User: How does a small helical binder cover a surface where greasy tryptophan, tyrosine and leucine side chains lie among charges and backbone groups that need polar partners? The target is a GIY-YIG domain-containing protein from Nostocales.

Target: MAFYRMPDDYGQAALYFIIDSASELLLYIGETKHSNKRWKGVHDCKSYIENYQELHHRYQLQTAVNIAFWWDAPVERKPRQDLEQALIQMWRSPFNKEMWELWGQPFGNF

Starting minibinder: QYPDPEDRRYMEMIERARRHDDEMFEIMDVLAARYLDDPDAPPTLKLSLRAFRDLFGGRLGGPRSAAYRR

In silico complex, binder last:
Amino acid sequence: MAFYRMPDDYGQAALYFIIDSASELLLYIGETKHSNKRWKGVHDCKSYIENYQELHHRYQLQTAVNIAFWWDAPVERKPRQDLEQALIQMWRSPFNKEMWELWGQPFGNF
Amino acid sequence: QYPDPEDRRYMEMIERARRHDDEMFEIMDVLAARYLDDPDAPPTLKLSLRAFRDLFGGRLGGPRSAAYRR
């Protein structure tokens, strides 16, 4: 799984979505000003994604974690962040910290 | 069955989140059909619906869920 950056031509503002396409679950929503650079959100949830994949492997469950970028996100930071927050609240993506009051922190800080 | 109680707790949380996503996919399809081209609909709603259509038009396992779009 390559979470760190997109190929060269996509150094622009975007929303991104970390998705398990096998179980049809949206795990994390983030925004970035420069999609071709490493971004904090992917680094912040890396351990949760690794633990998620380990849990599925342990029980022989299928998983296919991927990242998808949406390039029509607002260029200005505030509208882009407002959209990010709206999407997090609608989709309740469990690895976003905004949702930890509802779901609990993923994998118990372990 | 999950013999480890911590594993059971996480798998139950994952299943609850997945059920919520199933509900959201149904709702977002209806909302996209109704509001996506409505000039009076709230801008944040329309942007959310466009992101949904571009990325998840065939659910999360669809042709566009593993790739980025413009």
């Amino acid at each position: 799984m390559a979470f760190y950056r997109m190929p060269d031509d996509y150094g622009q503002a975007a929303l991104y979505f970390i998705i398990d396409s096998a179980s049809e679950l949206l795990l994390y929503i983030g925004e970035t000003k420069h999609s071709n650079k490493r971004w904090k959100g992917v680094h912040d949830c890396k351990s949760y994604i690794e633990n998620y994949q380990e849990l599925h492997h342990r029980y022989q469950l299928q998983t296919a974690v991927n990242i998808a970028f949406w390039w029509d996100a607002p260029v200005e930071r505030k509208p882009r962040q407002d959209l990010e927050q709206a999407l997090i609240q609608m989709w309740r993506s469990p690895f976003n910290k905004e949702m930890w009051e509802l779901w609990g922190q993923p994998f118990g800080n372990f | 069955q999950y013999p480890d109680p911590e594993d059971r707790r996480y798998m139950e949380m994952i299943e609850r989140a997945r059920r919520h996503d199933d509900e959201m996919f149904e709702i977002m399809d209806v909302l996209a059909a109704r509001y996506l081209d409505d000039p009076d609909a709230p801008p944040t709603l329309k942007l959310s619906l466009r992101a949904f259509r571009d990325l998840f038009g065939g659910r999360l396992g669809g042709p566009r869920s593993a790739a980025y779009r413009r």

Reply: It has to bury the greasy parts without stranding the polar ones. All structures and binding changes discussed here are computed, with no measurement to confirm them.

User: Binder Tyr2 rests against target Tyr59. What does Tyr2Gln do?

Reply: It gives a predicted loss. Gln2 finds no steady partner, suggesting that the ring provides useful packing.

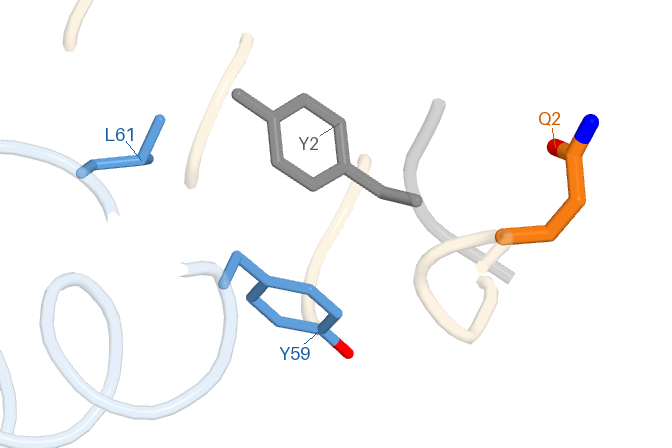
Tyr2Gln near target Tyr59 and Leu61, with the old side chain gray, the new orange and target residues blue. In every panel, a dashed line is a polar contact in that particular model; the text counts only contacts that most of the models share.

User: What about Gln1Trp, Asp21Tyr and Leu60Phe? Asp21 touches target Leu25 and Trp91 and hydrogen-bonds to the Leu26 backbone. Gln1 grazes target Tyr59, and Leu60 target Glu24.

Reply: A loss is predicted. Trp1 has no steady contact, Phe60 reaches target Ile19 and Ser21, and Tyr21 packs more widely but drops the backbone bond. That may be the cost, though no mutation is isolated.

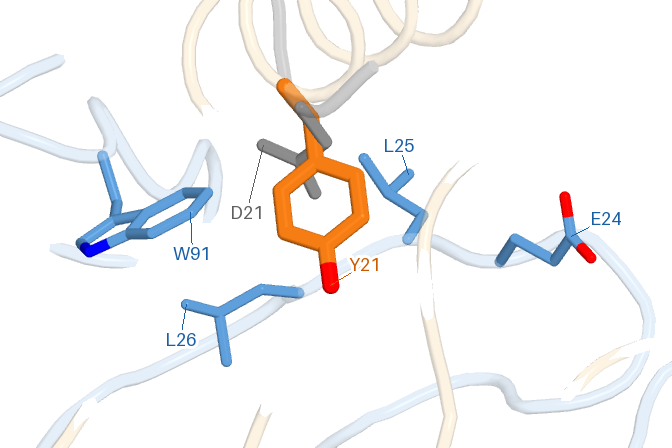
Asp21Tyr with target Glu24, Leu25, Leu26 and Trp91.

User: And Asp7Ala, Arg59Gln and Leu60Val? Asp7 touches target Leu55, salt-bridges Arg58 and hydrogen-bonds to Tyr59; the others skim target Glu24.

Reply: The predicted loss is large. No reliable pose emerges, so blaming Asp7's missing polar links is only an inference.

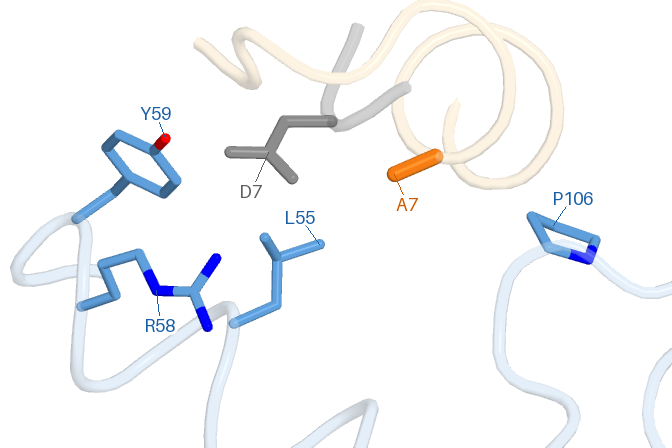
Asp7Ala with target Leu55, Arg58 and Tyr59.

User: Binder Arg59 only brushes target Glu24. How does Arg59Met fare?

Reply: Predicted binding is about unchanged. Met59 meets target Phe69 and Trp70 without evident benefit.

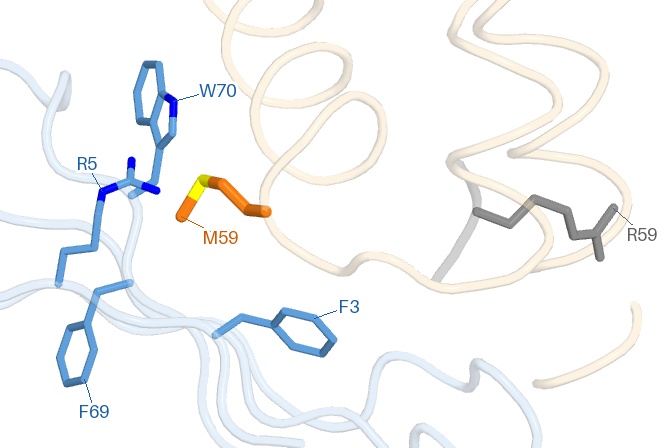
Arg59Met near target Phe69 and Trp70, with the old binder laid onto the new pose.

User: Binder Asp54 hydrogen-bonds to target Trp70 but sits near negatively charged Asp72. What of Asp54Met?

Reply: It comes out level. Met54 hardly reaches Trp70, so lost contact may offset relief from repulsion.

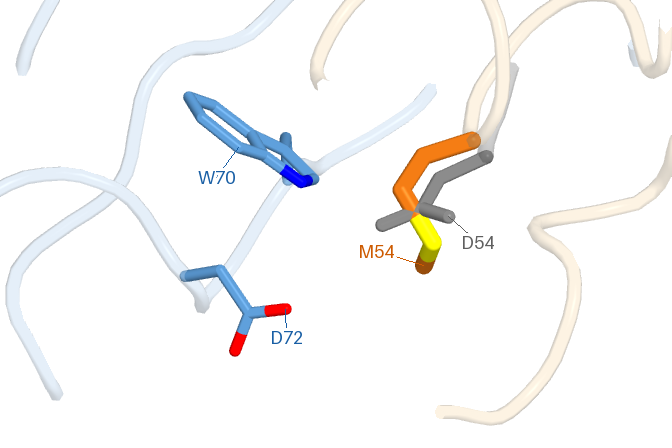
Asp54Met with target Trp70 and Asp72.

User: Take Asp4Leu, Met13Phe and Leu55Glu. Asp4 grazes target Tyr59, Met13 meets target Trp103, and binder Leu55 covers target Phe17 and Trp70.

Reply: This variant suffers a large predicted loss and has no dependable pose. A charge facing aromatic rings could be costly, but the other mutations may contribute.

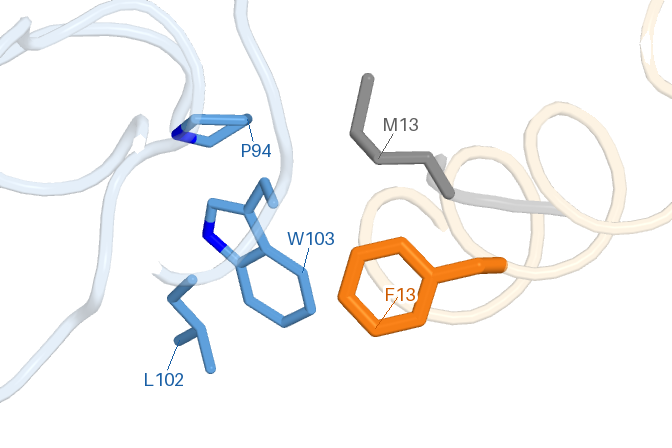
Met13Phe near target Pro94 and Trp103, with the variant laid onto the earlier pose.

User: What about Phe25Trp, Tyr68Leu and Arg70Ser? Phe25 touches target Trp91, Arg70 target Trp71, and Tyr68 nothing steadily.

Reply: Little change is predicted. Trp25 keeps the Trp91 contact, Leu68 finds target Tyr4 and Ser70 lets go, perhaps an even trade.

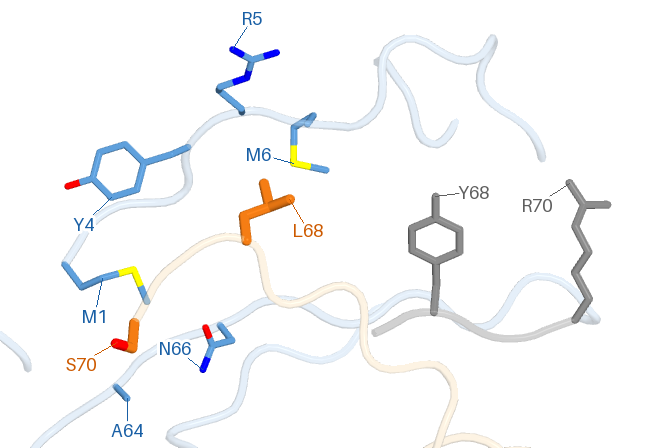
Tyr68Leu and Arg70Ser near target Tyr4 and Arg5, with the old binder laid onto the new pose.

User: And Asp21Gln alone, where aspartate touches target Leu25 and Trp91 and bonds to the Leu26 backbone?

Reply: That is a predicted gain, replacing the start as the running best. Gln21 hydrogen-bonds to the backbones of target Leu26 and Trp91. Its longer, neutral amide both donates and accepts, which probably lets it bridge them.

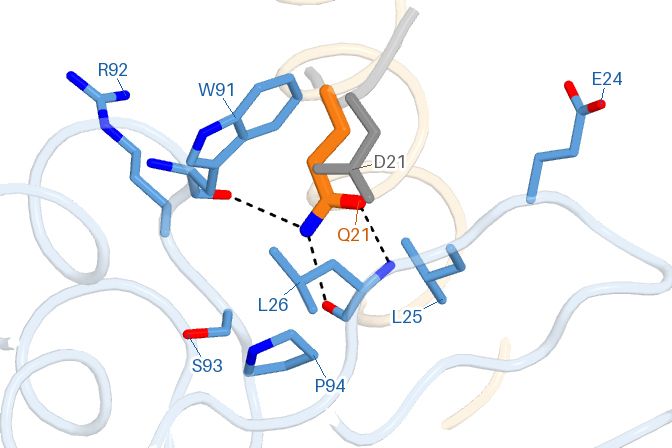
Asp21Gln with target Leu25, Leu26 and Trp91.

User: On that background, what do Gln1Met, Tyr2Phe and Arg9Glu do? Gln1 grazes target Tyr59, Tyr2 leans on it, and Arg9 touches target Phe110.

Reply: The prediction hardly moves. Phe2 spans target Tyr59 and Leu61 while Met1 and Glu9 sit free, so small effects may cancel.

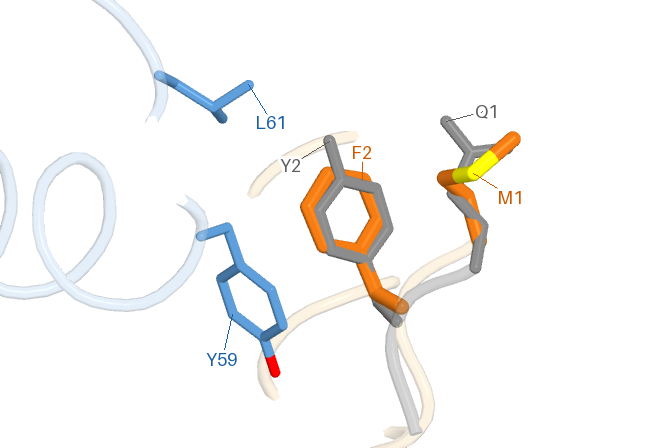
Tyr2Phe and Gln1Met with target Tyr59 and Leu61.

User: Binder His20 bonds to target Met90's backbone and touches Trp91 and Arg92. What about His20Tyr?

Reply: Neither gain nor loss is predicted. Tyr20 keeps those contacts, hydrogen-bonds to target Arg92 and reaches Trp103; the contacts don't explain the tie.

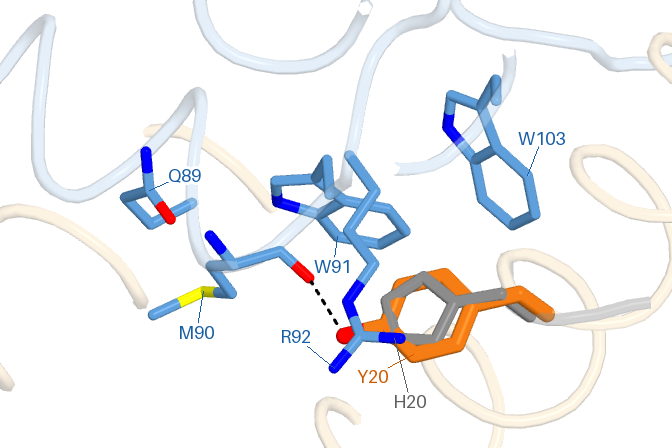
His20Tyr with target Met90, Trp91, Arg92 and Trp103.

User: Consider Tyr2Phe, Thr44Leu and Phe52Tyr. The old residues touch target Tyr59, Leu83 and Trp91, respectively.

Reply: Together they bring a predicted gain and become the running best. Those contacts persist, while Phe2 adds target Leu61 and Leu44 adds target Ala86. Broader hydrophobic coverage may help, but no single mutation can take the credit.

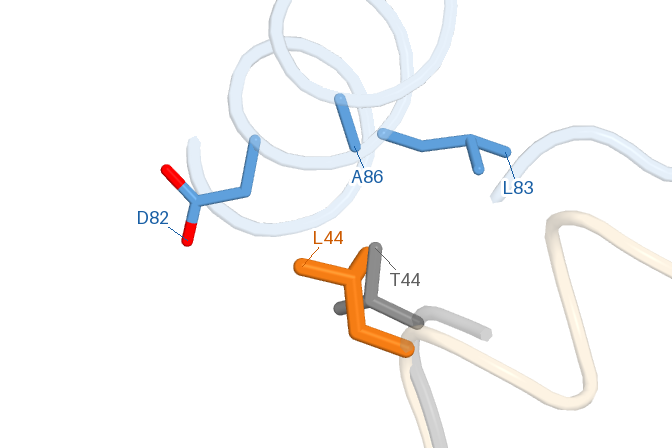
Thr44Leu with target Asp82, Leu83 and Ala86.

User: What of Gln21Trp, Ala51Met and Phe56Leu? Gln21 bridges target Leu26 and Trp91, Ala51 touches target Trp70, and Phe56 now lacks a steady partner.

Reply: The result is a predicted loss. The pose shifts, with Met51 against target Phe17, Trp70 and Leu87, and Leu56 against target Trp91. Trp21 bonds to target Glu24's backbone instead of bridging; as with Tyr21, a bulky ring may fit poorly.

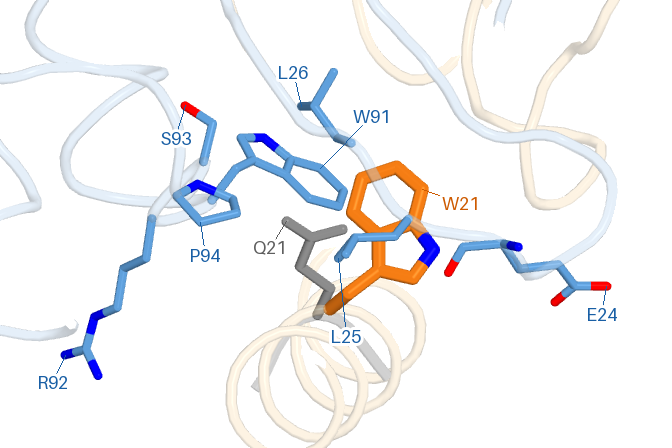
Gln21Trp with target Glu24, Leu26 and Trp91.

User: And Arg9Val, Tyr10Met and Met13Trp? Arg9 skims target Gln105 and Gly108. Tyr10 touches target Tyr52, Leu55, Pro106 and Phe107, and Met13 target Pro94, Trp103 and Pro106.

Reply: They produce a predicted loss. In a shifted pose, Val9 is free, Met10 keeps only target Leu55, and Trp13 only target Trp103. Thinner packing around the target's prolines may be responsible.

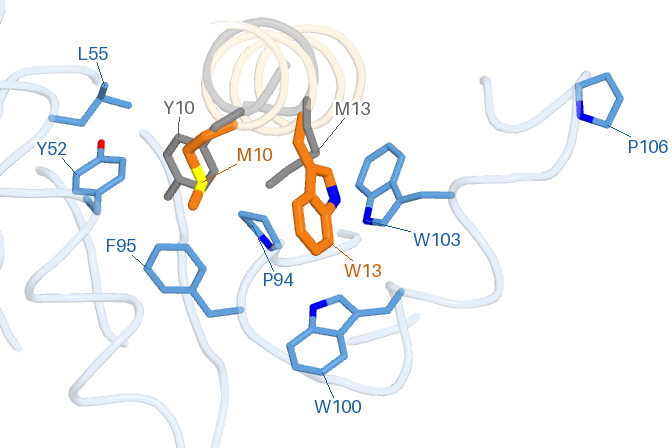
Tyr10Met and Met13Trp with target Leu55, Pro94, Trp103 and Pro106.

User: Does Gln1Met matter alone, given that Gln1 brushes target Tyr59?

Reply: Modelled binding stays level. Met1 holds no steady contact, as might be expected at a chain end.

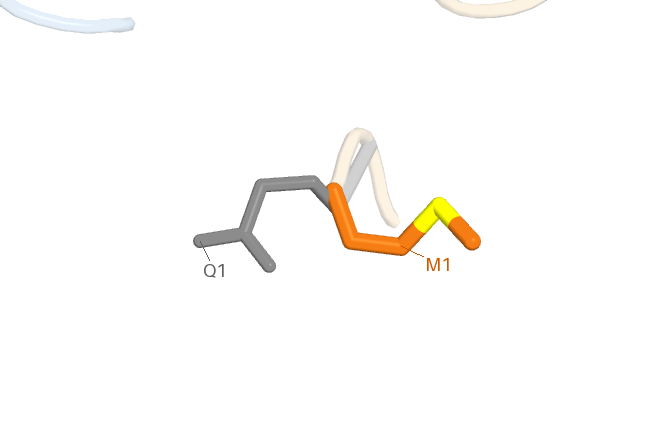
Gln1Met, with no target residue close enough to draw.

User: How about Arg9Asn, Arg18Thr and Phe56Gly? Arg9 skims target Gln105 and Gly108, Arg18 skims target Ser23 and Leu25, and Phe56 has no steady partner.

Reply: The prediction is a tie. Thr18 stays marginal and Asn9 and Gly56 are unengaged, so these side chains seem to contribute little.

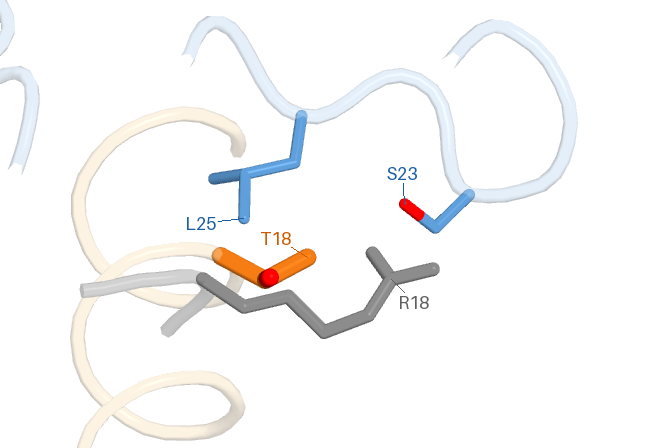
Arg18Thr with target Ser23 and Leu25.

User: What follows from Phe2Met, Asp7Phe and His20Leu? Phe2 covers target Tyr59 and Leu61, Asp7 bonds to target Arg58 and Tyr59, and His20 to target Met90's backbone.

Reply: A predicted loss follows. Met2 scarcely reaches Tyr59. Phe7 lies against target Leu55 and Tyr59, and Leu20 against target Arg92 and Trp103, but the polar bonds vanish. Greasy contact apparently cannot replace what is collectively removed.

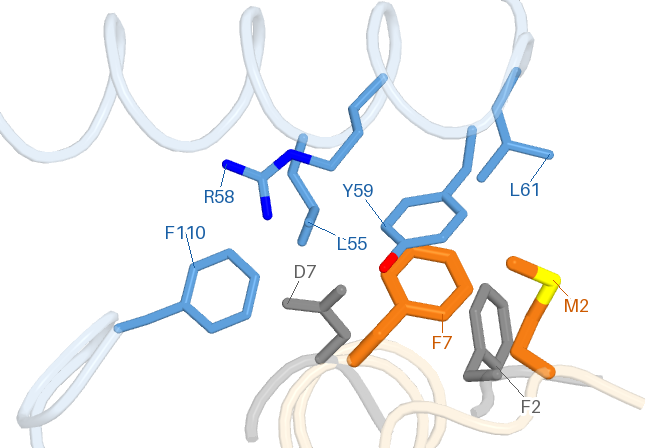
Asp7Phe and Phe2Met with target Leu55, Arg58, Tyr59 and Leu61.

User: And Tyr10Asn, Phe25Lys and Gly62Ser? Tyr10 touches target Tyr52, Leu55, Pro106 and Phe107, Phe25 meets target Trp91, and Gly62 grazes target Glu24.

Reply: A predicted gain makes this the running best. Asn10 hydrogen-bonds to target Phe107's backbone, and Ser62 is free. Lys25 still lies against Trp91 while engaging target Glu24 through a salt bridge and a backbone hydrogen bond. Lysine's greasy stem and charged tip plausibly suit that pair, though its effect isn't isolated.

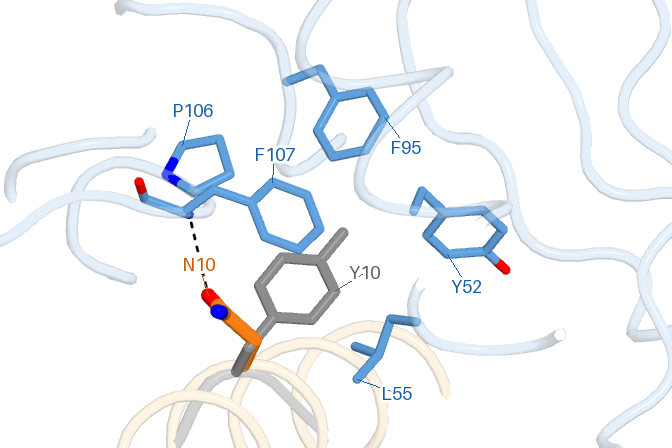
Tyr10Asn with target Tyr52, Leu55, Pro106 and Phe107.

User: Binder Arg50 touches target Trp70 and salt-bridges Asp72. What does Arg50Ala do?

Reply: It leaves predicted binding much the same. Ala50 still meets Trp70, suggesting that the salt bridge adds little.

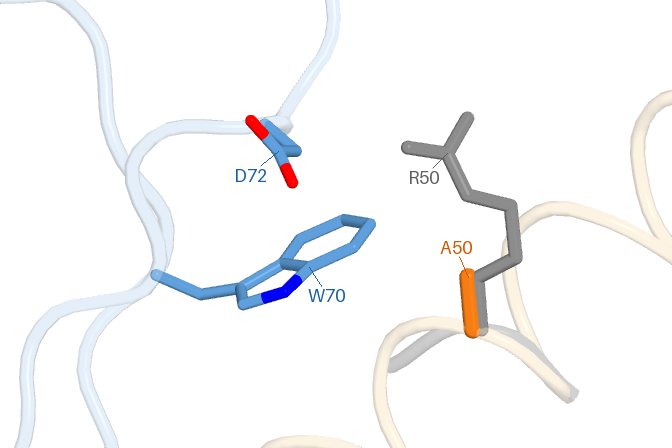
Arg50Ala with target Trp70 and Asp72.

User: What about Asn10Leu, Gln21Val and Ala67Val? Asn10 bonds to target Phe107, Gln21 bridges target Leu26 and Trp91, and Ala67 brushes target Ala68.

Reply: No clear change is predicted. The pose shifts, Val21 keeps only Trp91 packing, and Val67 stays peripheral. Leu10 covers target Leu55, Pro106 and Phe107, which, with new packing elsewhere, may offset the lost hydrogen bonds.

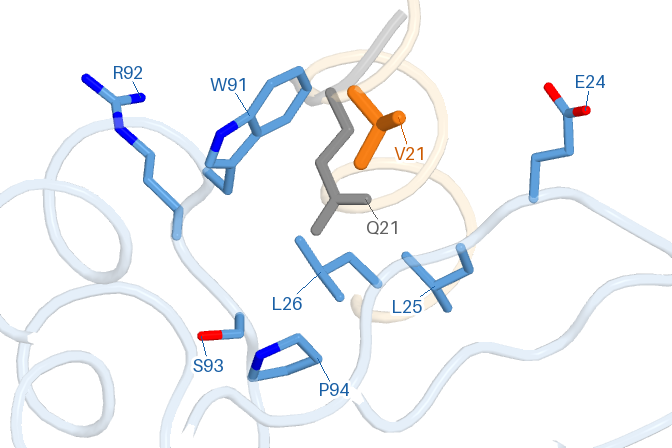
Gln21Val with target Leu25, Leu26 and Trp91.

User: Which design is best overall?

Reply: The one carrying Tyr2Phe, Tyr10Asn, Asp21Gln, Phe25Lys, Thr44Leu, Phe52Tyr and Gly62Ser. It shows a large predicted gain over the start, with a confidently modelled interface.

Its sequence: QFPDPEDRRNMEMIERARRHQDEMKEIMDVLAARYLDDPDAPPLLKLSLRAYRDLFGGRLGSPRSAAYRR

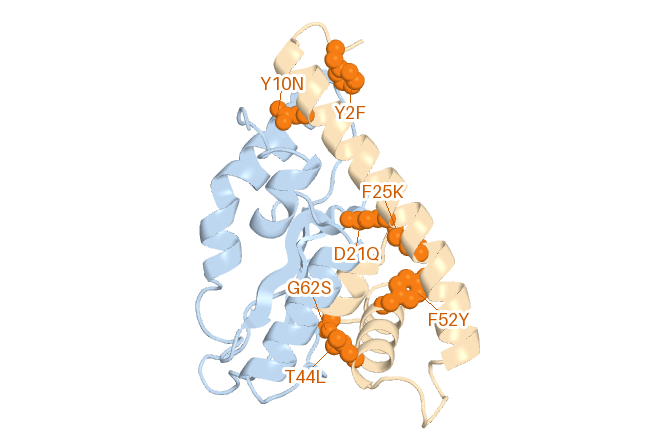
The final complex, with the target pale blue, the binder pale orange and side chains that differ from the start as orange spheres.

User: So what does this target want from a binder?

Reply: The predictions favor hydrophobic coverage with well-placed polar links. On the binder's first helix, Met13 and Ala17 cover target Pro94 and Trp103, while Met24 and Met28 cover target Met90 and Trp91. On its second, Leu44 and Leu47 meet target Leu83, Tyr52 meets target Trp91, and Leu55 meets target Phe17.

Single mutations support a ring at binder position 2 and glutamine at 21, although valine is tolerated there alongside other changes. Combined mutations point less firmly to aspartate at 7 facing target Arg58, lysine at 25 facing target Glu24, and a hydrogen-bonding ring at 20. Position 10 can accommodate asparagine or leucine.

The predictions disfavor bulky rings at binder positions 13 and 21, a negative charge at 55, and removing Asp7, though each warning comes from variants with several mutations. They also give no reason to pursue extra contacts for their own sake, since these often leave predicted binding unchanged.